Designing an antibody Fv against DNA topoisomerase 1

The target is DNA topoisomerase 1 (topA) from Thermoplasma acidophilum, possibly a single domain: FRIIIAEKADAGRRIAYFLSGGQVKSHRAKGTSYLEFEYNGSKTYLIPLSGHIVEADFESGYSDWNKIDLSDLIDARIVKNIKNKVAYQTLQAFRGKVEEIVIATDYDREGELIGVEALDIIKEGKEEIRRAKFSAL

The starting Fv, numbered sequentially along each chain: VH: EVQLVQSGAEVKKPGATVKISCKVSGYTFTDYYIHWVQQAPGKGLEWMGRVDPESGETYYNQKFKDKATITADKSTDTAYMELSSLRSEDTAVYFCATEPWLYGYFDYWGQGTLVTVSS VL: DIQMTQSPSSVSASVGDRVTITCKASQDISSWVAWYQQKPGKAPKLLIYAASSLQSGVPSRFSGSGSGTDFTLTISSLQPEDFATYYCQQADSYTFGGGTKVEIK

In silico complex, binder last:
Amino acid sequence: FRIIIAEKADAGRRIAYFLSGGQVKSHRAKGTSYLEFEYNGSKTYLIPLSGHIVEADFESGYSDWNKIDLSDLIDARIVKNIKNKVAYQTLQAFRGKVEEIVIATDYDREGELIGVEALDIIKEGKEEIRRAKFSAL
Amino acid sequence: EVQLVQSGAEVKKPGATVKISCKVSGYTFTDYYIHWVQQAPGKGLEWMGRVDPESGETYYNQKFKDKATITADKSTDTAYMELSSLRSEDTAVYFCATEPWLYGYFDYWGQGTLVTVSS
Amino acid sequence: DIQMTQSPSSVSASVGDRVTITCKASQDISSWVAWYQQKPGKAPKLLIYAASSLQSGVPSRFSGSGSGTDFTLTISSLQPEDFATYYCQQADSYTFGGGTKVEIK
């Protein structure tokens, strides 16, 4: 099946309605919300994201500034922390299960970063990946 | 209350076929995948396969793909598993279970159905 | 497929004991582990999902932890009703661990 990553719930809903001709199922389970519909003979899920999924941080031994020699920060390993746990878990559930991933976030720096974050969570390298732009209806 | 009620125990001879039912109540049948899990006597749990009750799409454990056929009837809120060409090693308890779609966990389980294959 | 190696295969314990059960995945599975309790003649019961999330209605003496490949189920103070077999399960291809039987000492 296909996954579409949209940047906002409102934009995601409009995209889903446009592609399906109005035949969309809304899903809400365990704190997640996403849309299901048929497009071009394939089951399609649209996952709206409302911001970044991960953020950069230092590994845990370096988070207490009062106890850290500043020279040690030069050597500290940068890690990614999960900022939006529900979005991360929702995307992880699709990992390895999709044929096509469509990035439909806004065409700006923030939208590109959100799209890359989602791809890093979902893709295993066998998927067809597309970047798409939708006009508002 | 969500309930999964399975059909009763079966005794079969080698080479026979059995069809186990799993009737669901207390939720919208098409909102969750229905899974089947085997437990041989004194053994652990082994996942067999699933069905999406909405579309009828199935996904099988490779070990069971030629043994089991999983279906769903959304008009009766009932899932089925048919086991073909039964052998003595197919003697087990078979459970149905629900997965909140794509999360990979089984939150509700049927009571289990014992299938005994003997000469 | 992802293999789940569960240990120990059994543990003898007394009421009030702290019991720890471990599960190791053959590859990184992030937090996608569930834990189940099964009593003889009964269906399994979900205890923990997403490695550390407690299922509704499960007593708070049960907890889960871990990420990546190493996961732990802990019973902080064992009760008489906790004598059962416990299974871990990974969420991607639905592989169960071999089980851990918790018995009366």

Every structure and binding outcome here is computed rather than measured.

Q: How should VH Y103H with VL D92N rank against the starting design?

A: Level, with equally poor predicted binding. Histidine replaces a larger aromatic ring in CDR-H3, and CDR-L3 loses a negative charge. Neither design has a reliable position on the target, and the starting design stays.

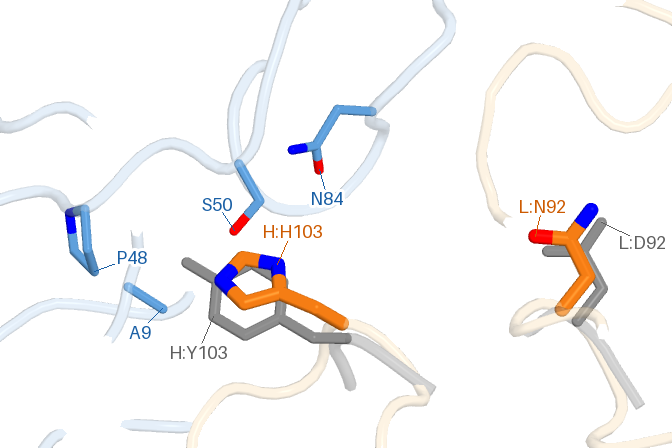
VH Y103H and VL D92N near target Ala9, Pro48, Ser50 and Asn84 (blue), with old side chains (gray) overlaid on the new (orange). In every panel, a dashed line is a polar contact in that particular model; the discussion ignores those that don't recur across predictions.

Q: Should VH Y59W and Y103R with VL D92N count as a gain-of-binding mutant?

A: No, predicted binding is just as poor. A bigger ring in CDR-H2 and a more positive pair of CDR3 loops still leave the Fv without a convincing placement.

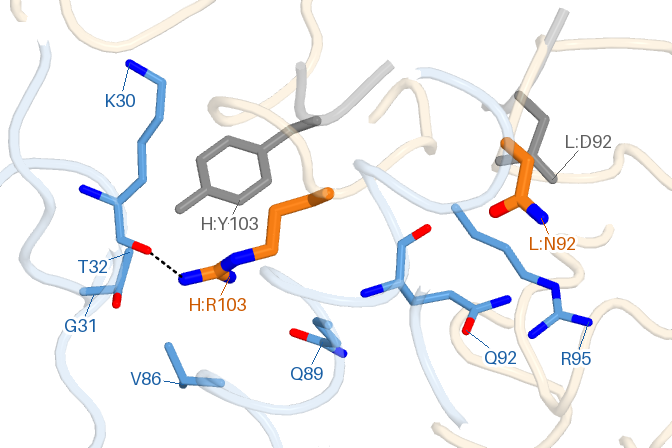
VH Y103R and VL D92N with target residues including Lys30, Val86 and Gln89.

Q: Is the mutant with VH S55Y and Y103R plus VL D92N a tighter or a looser binder?

A: Neither, as its predicted affinity matches the weak start. Putting the extra aromatic bulk at VH position 55 yields no trustworthy contacts either.

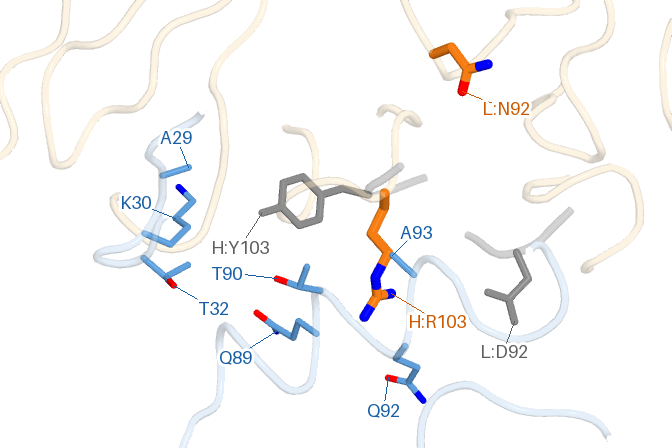
VH Y103R and VL D92N with target residues including Lys30, Thr32 and Gln89.

Q: Which binds more strongly, the starting design or the mutant with VH P100D and W101K?

A: They look equally poor in the predictions. CDR-H3 trades a rigid proline and a large ring for two charges, and the binding mode remains unresolved.

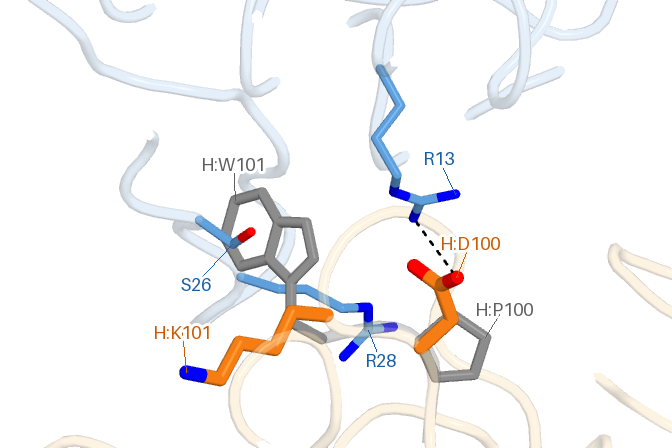
VH P100D and W101K near target Arg13, Ser26 and Arg28, with the earlier binder overlaid.

Q: If I introduce VH E54Y and Y103R with VL D92N, does binding go down?

A: No, it is predicted to go up, and all three substitutions carry forward. VH Y103R and VL D92N bring no gain in the earlier combinations, which suggests that replacing the acid at VH position 54 with tyrosine matters. The placement is still too uncertain for contacts to say why.

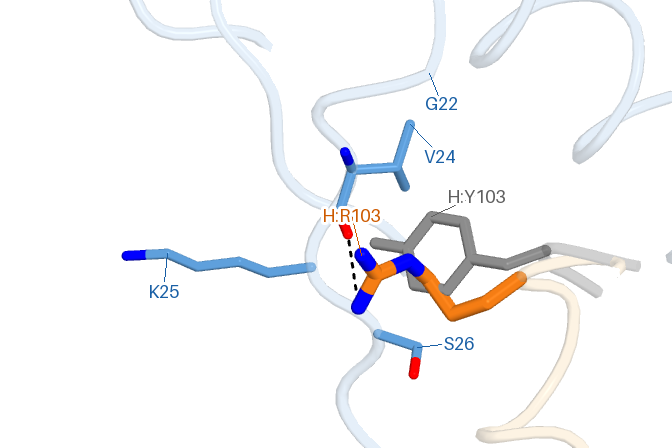
VH Y103R near target Gly22, Val24, Lys25 and Ser26, with the earlier binder overlaid.

Q: Does VL S30Y make this new design a better binder?

A: No, the prediction is that it is probably worse. A small polar residue in CDR-L1 becomes a large aromatic one, with no dependable contacts to explain the effect. The substitution is set aside.

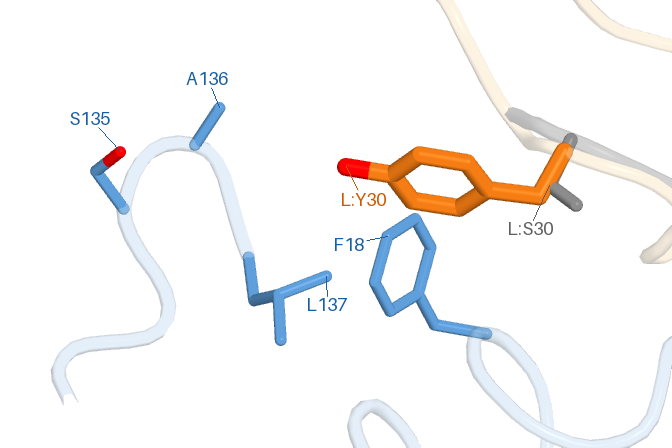
VL S30Y with target Phe18, Ser135, Ala136 and Leu137.

Q: How should VH Y54E with VH T98R rank against the best design so far?

A: Below it in predicted binding. The glutamate returns to CDR-H2 while an arginine enters the base of CDR-H3. The loss fits a useful role for VH Tyr54, but with two changes and no settled pose, the cause stays open.

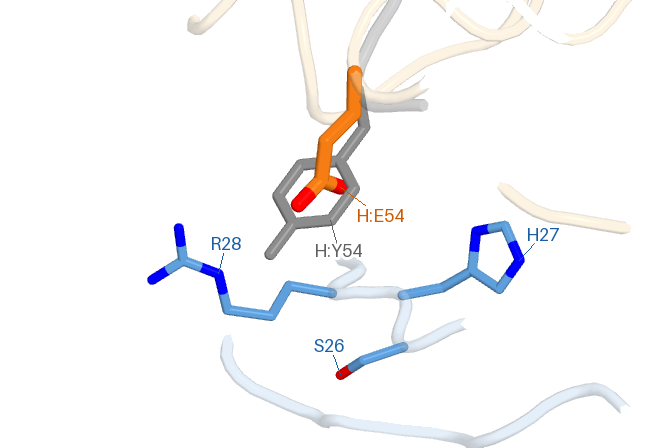
VH Y54E near target Ser26, His27 and Arg28, with the earlier binder overlaid.

Q: Should VL S30Y, W32Y and A91S together be considered a gain-of-binding mutant?

A: Yes, this mutant gains predicted binding and becomes the best design so far. A credible pose now appears. VL Tyr30 lies against target Tyr17, Gly21 and Gly22. VL Tyr32 also rests on target Tyr17 and Gly22, and hydrogen bonds to the backbone of Gly22 and Val24. The backbone of VL Ser91 hydrogen bonds to target Arg13.

Glycines leave a loop's backbone accessible, which plausibly suits tyrosine's flat ring and hydroxyl. Since VL S30Y alone is probably harmful, the gain seems to need at least one of its companions.

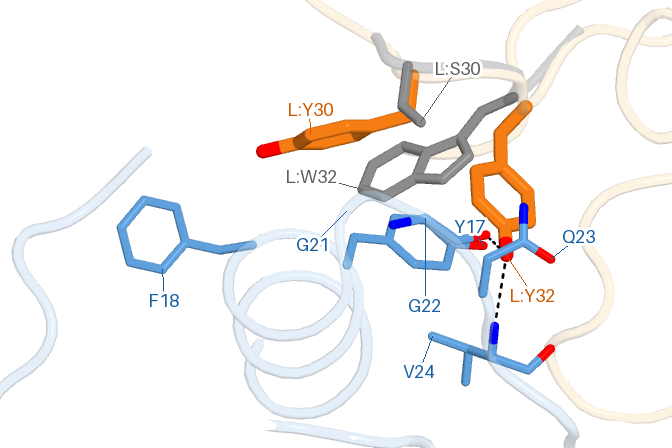
VL W32Y and S30Y near target Tyr17, Phe18 and Gly21 to Val24, with the earlier binder overlaid.

Q: Do VH W101Y and G104Q with VL Y30L give a tighter or a looser binder?

A: Far looser, by prediction, and the defined pose disappears. Before the change, VH Trp101 covers target Ser26, His27, Arg28, Ser33, Tyr34, Leu35 and Pro48, a strand surface that tyrosine may be too small to span. VH Gly104 only grazes target Arg13, but glutamine could crowd that spot. VL Y30L also removes the ring beside target Tyr17. Any of these could contribute, and none is kept.

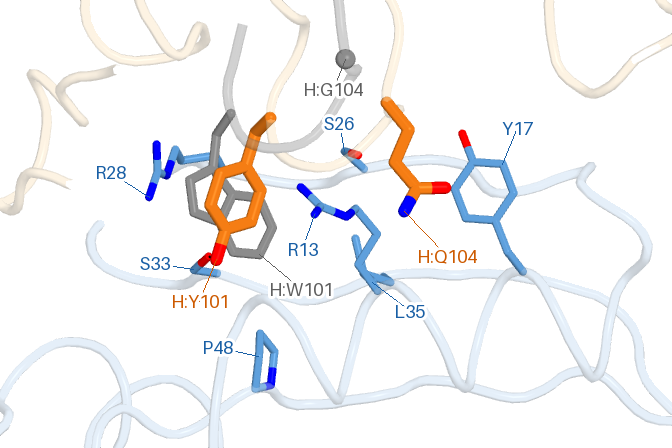
VH W101Y and G104Q with target residues including Arg13, Ser26, Arg28 and Leu35.

Q: Rank VH Y54E with VL Y32W and S91A against the best design so far: which binds more strongly?

A: The best design so far, by a large predicted margin. These reversions leave no reliable pose. They remove the VH Tyr54 ring from target Val86, a hydrophobic partner ill suited to glutamate, and take away the VL Tyr32 hydroxyl beside the target's glycine loop. VL Ser91 bonds through its backbone, which alanine shares, so its part is less clear.

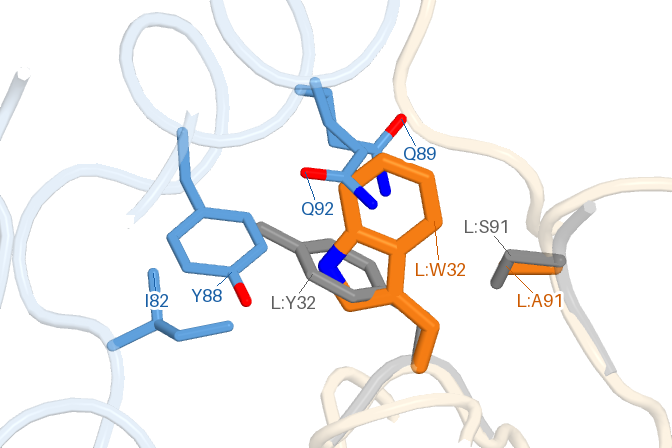
VL Y32W and S91A near target Ile82, Tyr88, Gln89 and Gln92, with the earlier binder overlaid.

Q: So if I introduce VH S55D, Y59R and T98R with VL N92D, does binding go down?

A: No, predicted binding rises, and all four carry forward. VL Asp92 keeps the backbone hydrogen bond to target Arg13, and where asparagine leans on target Arg14, the restored acid forms salt bridges with both. VH Arg59 sits against target Asp10 as the tyrosine does, but adds a salt bridge. VH positions 55 and 98 make no lasting contact before or after.

There are costs. VH Arg59 lies near the like charges of target Arg13 and Arg14, and Arg13 loses its salt bridge to VH Glu99 and its hydrogen bonds to VH Leu102 and VL Tyr94. The new charge pairs plausibly outweigh this, though no single substitution can claim the gain.

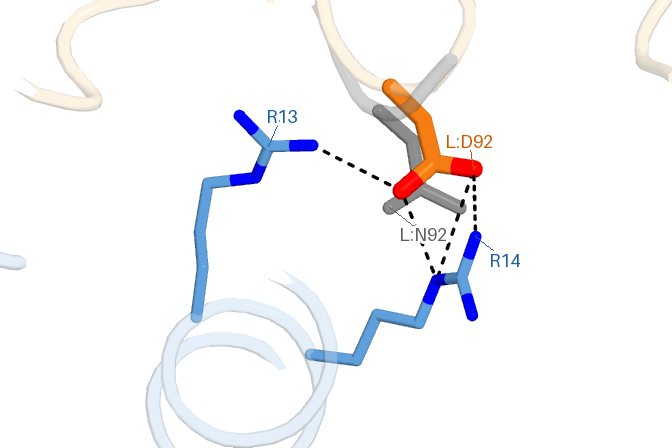
VL N92D with target Arg13 and Arg14.

Q: Do VH D55S and E57S with VL S31N make this a better binder?

A: No, it is predicted to be about the same, so they are not kept. Neither VH position holds on to the target, whether acid or serine. VL Asn31 reaches target Gly22 and hydrogen bonds to its backbone, which serine does not, without evident benefit.

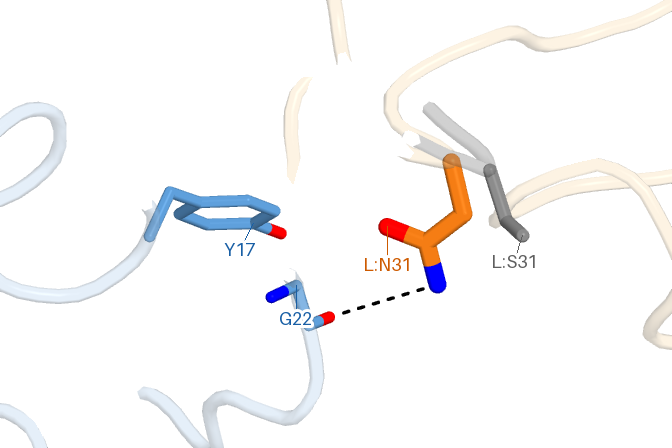
VL S31N with target Tyr17 and Gly22.

Q: Where should VL Y94W rank against the best design so far?

A: Below it in predicted binding. Either ring only brushes target Arg13, so the cause may lie elsewhere. VH Trp101 loses contact with target Ser26 and Leu35, and VL Tyr30 trades target Tyr17 for Phe18. The bulkier ring may shift the Fv, at a cost that new hydrogen bonds to target Val86 and Arg13 do not repay.

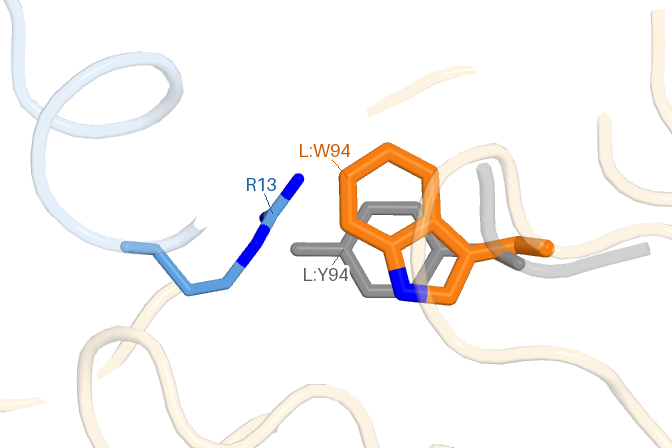
VL Y94W with target Arg13.

Q: Should VL S31N alone count as a gain-of-binding mutant?

A: No, it is roughly neutral for predicted binding. The asparagine again bonds to target Gly22, but VL Tyr30 loses its contact there and VL Ser91 loses its bond to target Arg13, so the changes may cancel. The similar result with VH D55S and E57S suggests those two acids matter little.

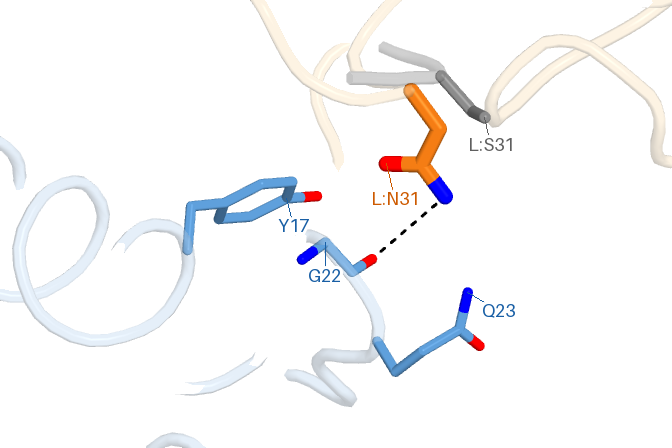
VL S31N with target Tyr17, Gly22 and Gln23.

The best design overall carries VH E54Y, S55D, Y59R, T98R and Y103R with VL S30Y, W32Y and A91S. It is predicted to bind far better than the start, with moderate confidence in its interface.

Its sequence is: VH: EVQLVQSGAEVKKPGATVKISCKVSGYTFTDYYIHWVQQAPGKGLEWMGRVDPYDGETRYNQKFKDKATITADKSTDTAYMELSSLRSEDTAVYFCAREPWLRGYFDYWGQGTLVTVSS VL: DIQMTQSPSSVSASVGDRVTITCKASQDIYSYVAWYQQKPGKAPKLLIYAASSLQSGVPSRFSGSGSGTDFTLTISSLQPEDFATYYCQQSDSYTFGGGTKVEIK

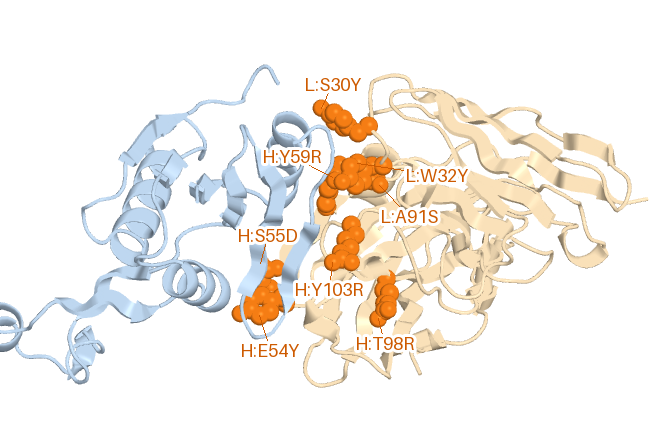
The final complex, with the target pale blue, the binder pale orange and side chains that differ from the start as orange spheres.

So what does this target want? The predictions favor a large aromatic on its strands, supplied by VH Trp101, with VH Leu102 against target Ala9, Arg13 and Leu35, and VH Arg103 hydrogen bonding to target Ser26. They favor tyrosines at VL positions 30 and 32 for target Tyr17 and the glycine loop, accompanied by VL Ser91, and another at VH position 54 for target Val86. The charged helix suits opposite charges: VL Asp92 for target Arg13 and Arg14, and VH Arg50 and Arg59 for target Asp10.

These features are supported as combinations rather than one by one. The predictions argue against mutants that shrink or replace those aromatic anchors, against tryptophan at VL position 94, and against assuming that one new hydrogen bond means a better interface.